Q: The target is a DUF2845 domain-containing protein from Pseudomonadota: MPRAVTERGWRRAGALAVLMMATAPTFAGATCLHGEETVFACRTVQGKRIEVCDAGRTLSYAFGRPGQRPEIVLRVPRAAASTWQWQGVGRYLSYAVNLPNGNTEYSVFWGMDRLSDGHEVEAGVHVSIDGRPAATVRCAPGAAIEQNIEGIDLRAAD
The starting design is a 67-residue minibinder: MKADEDKKYTKEEAEEIVESIFEEAEEKGITVLSVAGVFKDTYATYYINLDDNGKPFRITFKYKEPQ

Here is the predicted structure of the unmutated complex.
Amino acid sequence: MPRAVTERGWRRAGALAVLMMATAPTFAGATCLHGEETVFACRTVQGKRIEVCDAGRTLSYAFGRPGQRPEIVLRVPRAAASTWQWQGVGRYLSYAVNLPNGNTEYSVFWGMDRLSDGHEVEAGVHVSIDGRPAATVRCAPGAAIEQNIEGIDLRAAD
Amino acid sequence: MKADEDKKYTKEEAEEIVESIFEEAEEKGITVLSVAGVFKDTYATYYINLDDNGKPFRITFKYKEPQ
């Protein structure tokens, strides 16, 4: 017999249905939710995790130790996010997804020098405040990276 | 919509503050630009960035985590 299962997407302030996470001190172990797509994920050199999820109307960024509550979680409307997409020229191939939080921007990046011998990937997050570099956290060299930034349907970064 | 940046609220107070902020934003046509939580061992800090007809502003507040 079919069950009547009602999944409630609670929505507040219109298109920002997932802003409920502002009250989610119980949000444990950042992992993209069922139905969200992973845009980026990696383990950092310090054993933490960077993760960007696409929930359709919003994108989220989380940072912290796997299996524990994240140190930071950010969610923005899709229209506030932007992307850099490599234009097909030059030796450095790179992609980024950018999520703003007021005067702070989190730019999650993935890149490779096409002409380097090892084609080493450089990936992580750049944090800027008032347009100035504040921190960079890098993915561990050689660790697996999930990258779906290439081709993401977001507005172009300036 | 207001919160005292120096006070560490209880979890229940923080939930009421968030709900009040969202309700007032909807009533006044204020856009929510982003919501972020930074979590420490004993407290969390929330940042809610809003835009009131082209005038951005931010509400920041803390609440105590149960130990």
């Amino acid at each position: 017999m079919p069950r009547a299962v009602t999944e409630r997407g609670w929505r507040r302030a219109g298109a920002l249905a997932v802003l409920m996470m502002a009250t989610a001190p119980t949000f444990a172990g950042a992992t993209c939710l069922h139905g969200e797509e992973t845009v980026f994920a990696c383990r950092t050199v310090q054993g933490k995790r960077i993760e960007v999820c696409d929930a359709g109307r919003t994108l989220s960024y989380a940072f912290g130790r796997p299996g524990q509550r994240p140190e930071i979680v950010l969610r923005v409307p899709r229209a506030a996010a932007s992307t850099w997409q490599w234009q097909g020229v030059g030796r450095y191939l790179s992609y980024a997804v950018n999520l703003p939080n007021g005067n702070t921007e989190y730019s999650v990046f993935w890149g490779m020098d096409r002409l380097s011998d090892g084609h080493e990937v450089e990936a992580g997050v750049h944090v800027s405040i008032d347009g100035r570099p504040a921190a960079t956290v890098r993915c561990a060299p050689g660790a697996a990276i999930e990258q779906n930034i290439e081709g993401i349907d977001l507005r172009a970064a300036d | 919509m207001k919160a005292d940046e120096d006070k560490k609220y209880t979890k229940e107070e923080a939930e009421e503050i968030v709900e009040s902020i969202f309700e007032e934003a909807e009533e006044k046509g204020i856009t929510v630009l982003s919501v972020a939580g930074v979590f420490k061992d004993t407290y969390a800090t929330y940042y809610i960035n809003l835009d009131d007809n082209g005038k951005p502003f931010r509400i920041t507040f803390k609440y105590k985590e149960p130990q």
How do they fit together?

A: Every structure and outcome here is predicted, and none is measured. The binder's first strand pairs with a target strand, its Val35, Gly37 and Phe39 making backbone hydrogen bonds to target Arg75, Val73 and Glu71. Binder Ala36 and Val38 rest against target Leu74 and Ile72. At one end, binder Ser34 and Asn49 hydrogen-bond to target Asn101; at the other, binder Phe39, Lys40 and Glu65 meet target Arg69. This design is our reference, the one to build on and compare with until another outranks it.

Q: What do the binder replacements Glu26Gly and Tyr63Leu do?

A: Predicted binding is weaker, and no reliable pose emerges. Neither original residue steadily contacts the target, so the cost may lie in the fold, since glycine tends to destabilize helices.

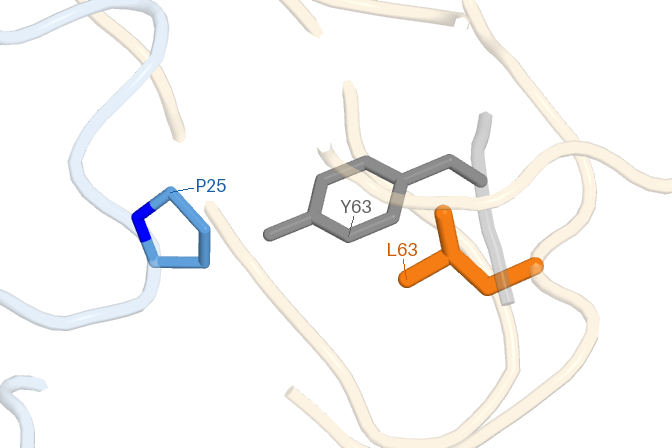
Tyr63Leu on the reference pose near target Pro25, with the old side chain gray, the new one orange and target residues blue. These views use one predicted model apiece and draw its polar contacts as dashes; only those that persist from model to model count as bonds in the text.

Q: What about Phe39Ala with Glu65Gln?

A: Computed binding goes down, leaving the placement uncertain. The pair removes a ring lying against target Arg69 and Val73 and a salt bridge to that arginine. Either loss could matter.

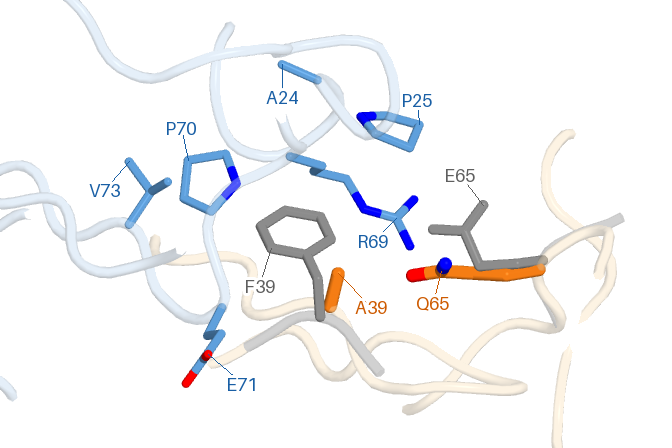
Phe39Ala and Glu65Gln on the reference pose, with target Arg69, Pro70, Glu71 and Val73.

Q: And Val32Leu with Val38Ile?

A: This is predicted to be deleterious, with no dependable pose. The valines graze target Pro77 and sit against target Ile72, respectively. Larger side chains may fit this strand less well.

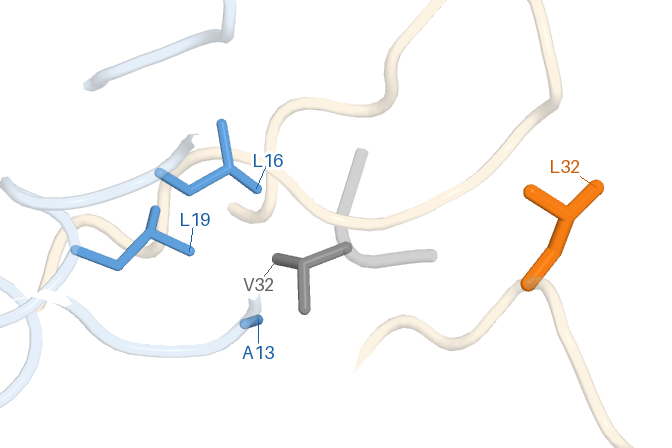
Val32Leu on the reference pose, with target Ala13, Leu16 and Leu19.

Q: How does Phe22Glu with Glu65Asp fare?

A: Predicted binding is much stronger, and this design becomes the reference. In the binder's helix, Phe22 has no steady target partner, whereas Glu22 forms a salt bridge with target Arg75. Binder Asp65 keeps the bridge to target Arg69, and the pose shifts, bringing binder Val35 against target Arg75. The new charge pair plausibly helps, though neither replacement is tested alone.

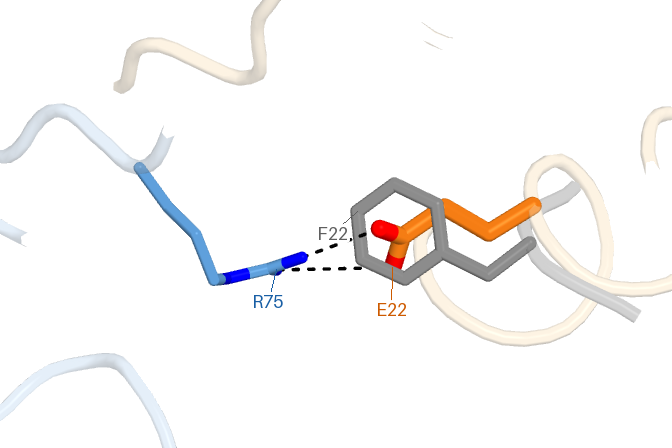
Phe22Glu beside target Arg75, with the old binder laid onto the new pose.

Q: What happens with Glu19Asp and Asn49Asp?

A: Computed binding goes down. Binder position 19 has no steady contact either way. In a shifted pose, position 49 loses its hydrogen bond to target Asn101, and a new one from binder Arg58 apparently fails to compensate.

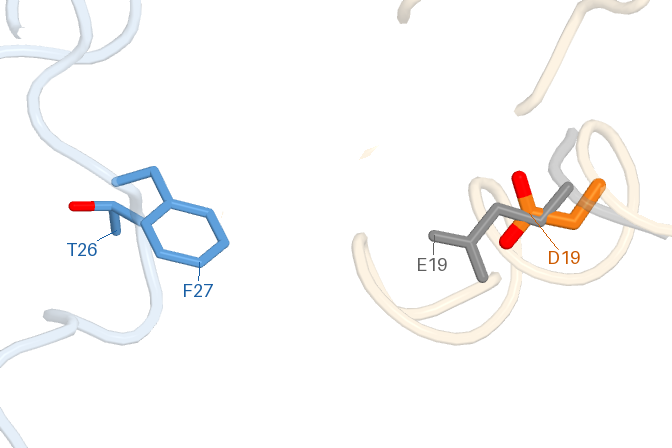
Glu19Asp with target Thr26 and Phe27.

Q: And Ile17Val with Val35Gln?

A: Predicted binding is far weaker, without a trustworthy pose. Binder Ile17 has no steady contact, but Val35 meets target Arg75 through both backbone bonding and packing. Glutamine, more polar and less suited to strands, may disturb that.

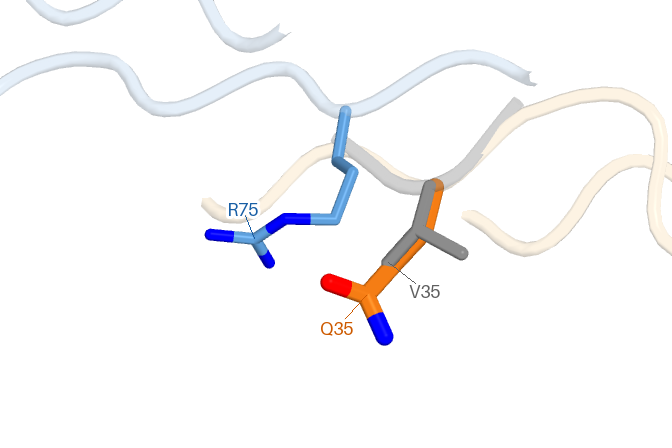
Val35Gln with target Arg75.

Q: What comes of Arg58Trp and Asp65Leu?

A: Computed binding goes up, and both are carried forward. On the binder's third strand, Arg58 has no steady contact, while Trp58 lies against target Asn101 and Gly102, where a flat ring may suit the exposed backbone. The pose moves, binder Asn49 loses its hydrogen bond, and Leu65 only brushes target Arg69. The pair thus comes out ahead despite giving up a salt bridge.

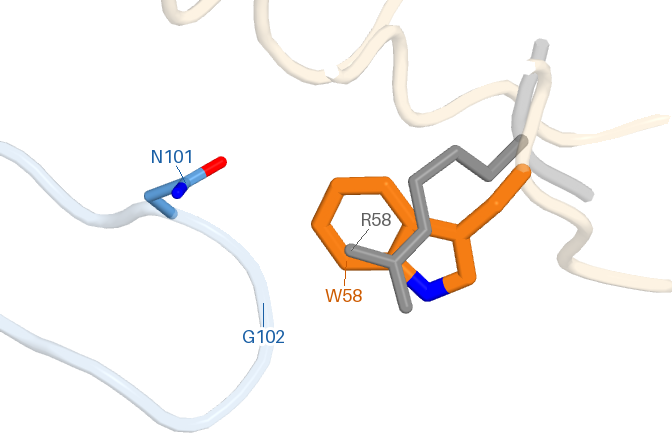
Arg58Trp with target Asn101 and Gly102.

Q: What does Met1His do?

A: It is predicted to be strongly deleterious. A faint contact with target Thr6 disappears and the pose shifts, but so small a contact hardly explains the effect.

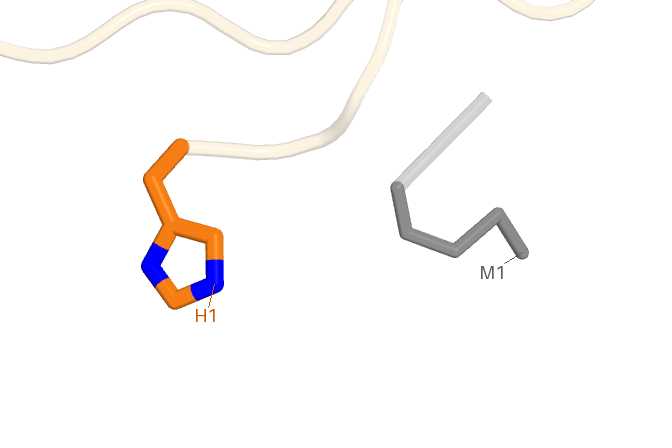
Met1His, with the old binder laid onto the new pose and no target residue near enough to draw.

Q: How about Ser20Glu with Glu22Tyr?

A: Computed binding goes down sharply. Binder position 20 still lacks a steady partner, while Tyr22 trades the bridge to target Arg75 for a glancing contact with target Ala22. The binder shifts, gaining packing at its Ala36 and Val38 but losing that between its Phe39 and target Val73. This is consistent with the salt bridge mattering.

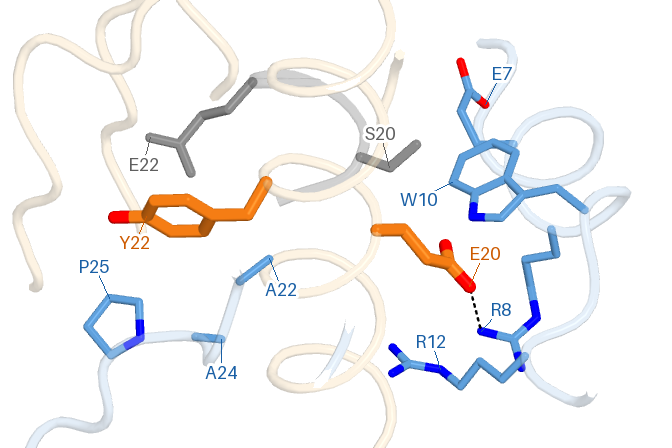
Ser20Glu and Glu22Tyr with target residues including Trp10, Arg12 and Ala22.

Q: And Ala36Glu with Phe39Gln?

A: Predicted binding is much weaker, and the binder cannot be placed reliably. Its Phe39 covers target Arg69, Pro70, Glu71 and Val73, which glutamine probably does less well. Glutamate also puts a charge where alanine skims target Val73, Leu74 and Asn101.

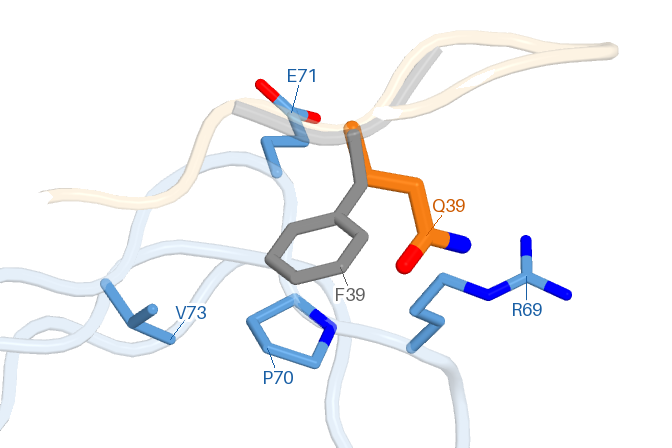
Phe39Gln on the reference pose, with target Arg69, Pro70, Glu71 and Val73.

Q: What follows from Tyr9Asn and Trp58Thr?

A: The pair is predicted to be highly deleterious, leaving the pose unresolved. Binder Tyr9 has no steady target contact, so losing the tryptophan against target Asn101 and Gly102 is a likely cause, though an effect on the fold is possible.

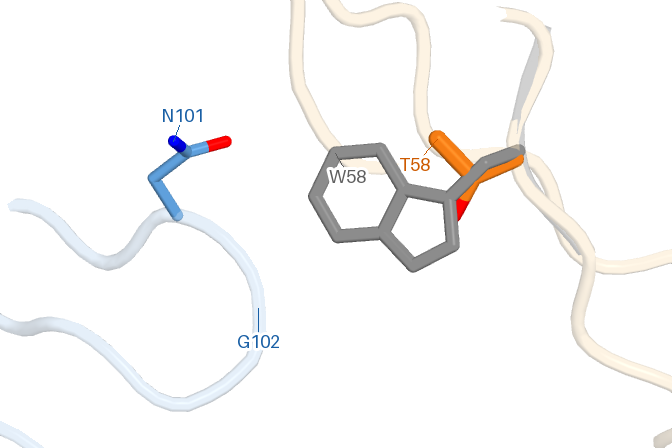
Trp58Thr on the reference pose, with target Asn101 and Gly102.

Q: And Lys7Leu with Val18Pro?

A: Computed binding goes far down, with no credible pose. Leucine cannot keep the lysine's salt bridge to target Glu7. Binder Val18 only grazes target Arg75, but proline there probably disrupts the helix.

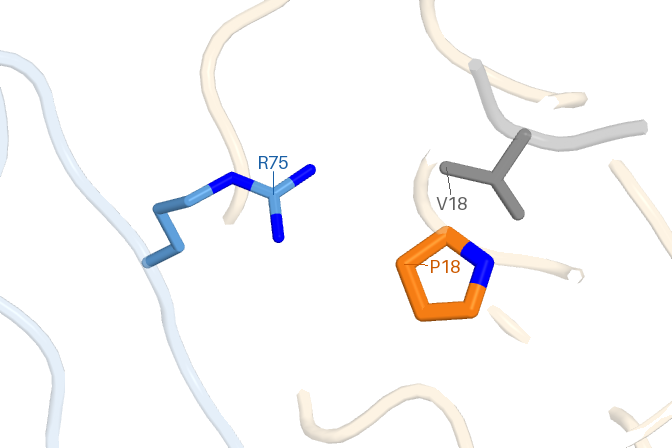
Val18Pro on the reference pose, with target Arg75.

Q: How does Met1Phe compare?

A: Predicted binding is much weaker, and the placement is uncertain. As with histidine, losing methionine's light touch on target Thr6 offers little explanation.

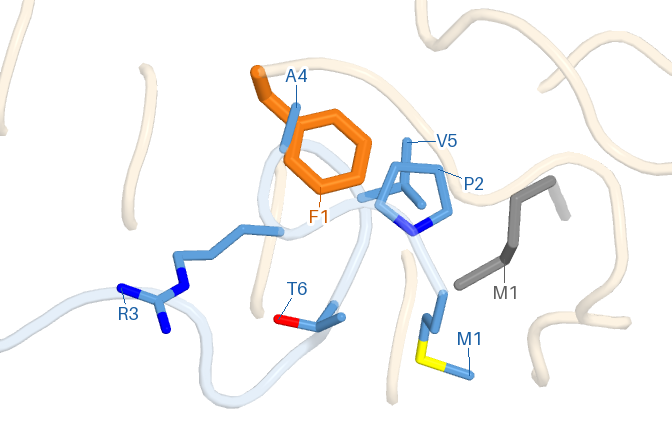
Met1Phe on the reference pose, with the target's Met1 through Thr6.

Q: What about Gly37Gln?

A: It is predicted to be beneficial and joins the reference. The backbone hydrogen bond to target Val73 persists, and an adjusted pose brings binder Val38 against target Ile72. Glutamine adds no steady contact of its own, so it may help by making the strand less flexible.

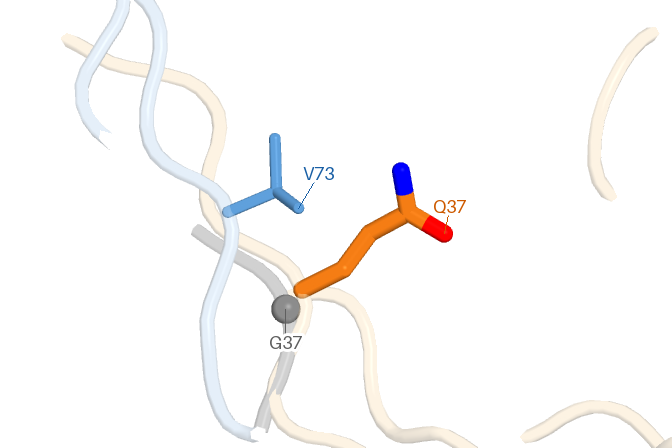
Gly37Gln with target Val73.

Q: And Leu33Phe with Ser34Thr?

A: Computed binding goes down steeply, and no clear pose remains. Binder Leu33 skims target Val76, Pro77 and Ala80, while binder Ser34 hydrogen-bonds to target Asn101. Added bulk at either position may crowd this end.

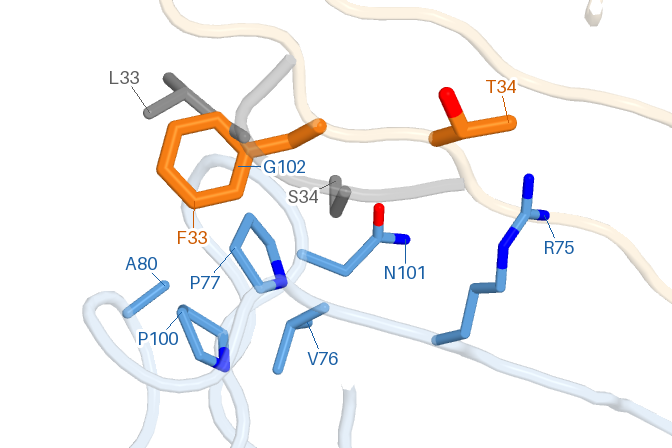
Leu33Phe and Ser34Thr on the reference pose, with target Val76, Pro77, Ala80 and Asn101.

Q: What do Leu33Met and Ala36Val do?

A: Predicted binding is far weaker. Binder Met33 still brushes target Val76 and Pro77 but no longer Ala80. Binder Val36 presses on target Ile72 and Asn101, in place of alanine's light contacts, and the pose shifts. The extra bulk may displace the strand.

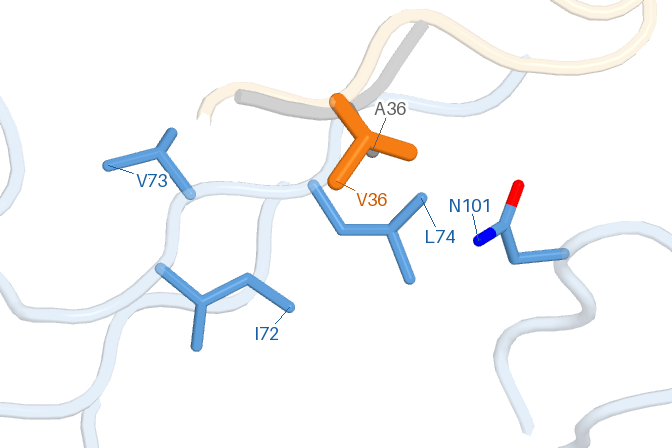
Ala36Val with target Ile72, Val73, Leu74 and Asn101.

Q: Which design ranks highest overall?

A: The one carrying Phe22Glu, Gly37Gln, Arg58Trp and Glu65Leu. Its predicted binding is much stronger than the start's, with a confidently modelled interface. Its sequence is: MKADEDKKYTKEEAEEIVESIEEEAEEKGITVLSVAQVFKDTYATYYINLDDNGKPFWITFKYKLPQ

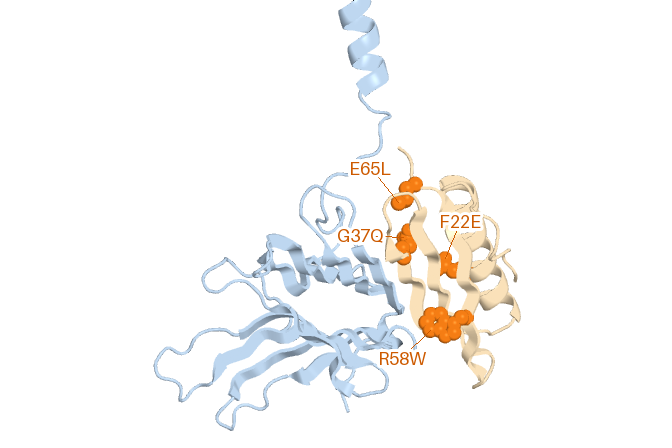
The whole final complex, with the target pale blue, the binder pale orange and side chains that differ from the start as orange spheres.

Q: What does this target want from a binder?

A: The predictions favor a strand whose positions 35, 37 and 39 pair with the backbone of target Arg75, Val73 and Glu71. Along it, they favor binder Ser34 bonding to target Asn101, valines at 35 and 38 against target Arg75 and Ile72, glutamine over glycine at 37, and an aromatic ring at 39. Around it, they favor an acid at binder position 22 for target Arg75 and a broad ring at 58 for target Asn101 and Gly102. Binder position 65 need not be charged, as leucine can lie against target Arg69.

They disfavor extra bulk at binder positions 32 to 34, 36 and 38, glycine or proline in the helix, and histidine or phenylalanine at position 1. Most of these preferences rest on paired replacements; only those at positions 1 and 37 are isolated.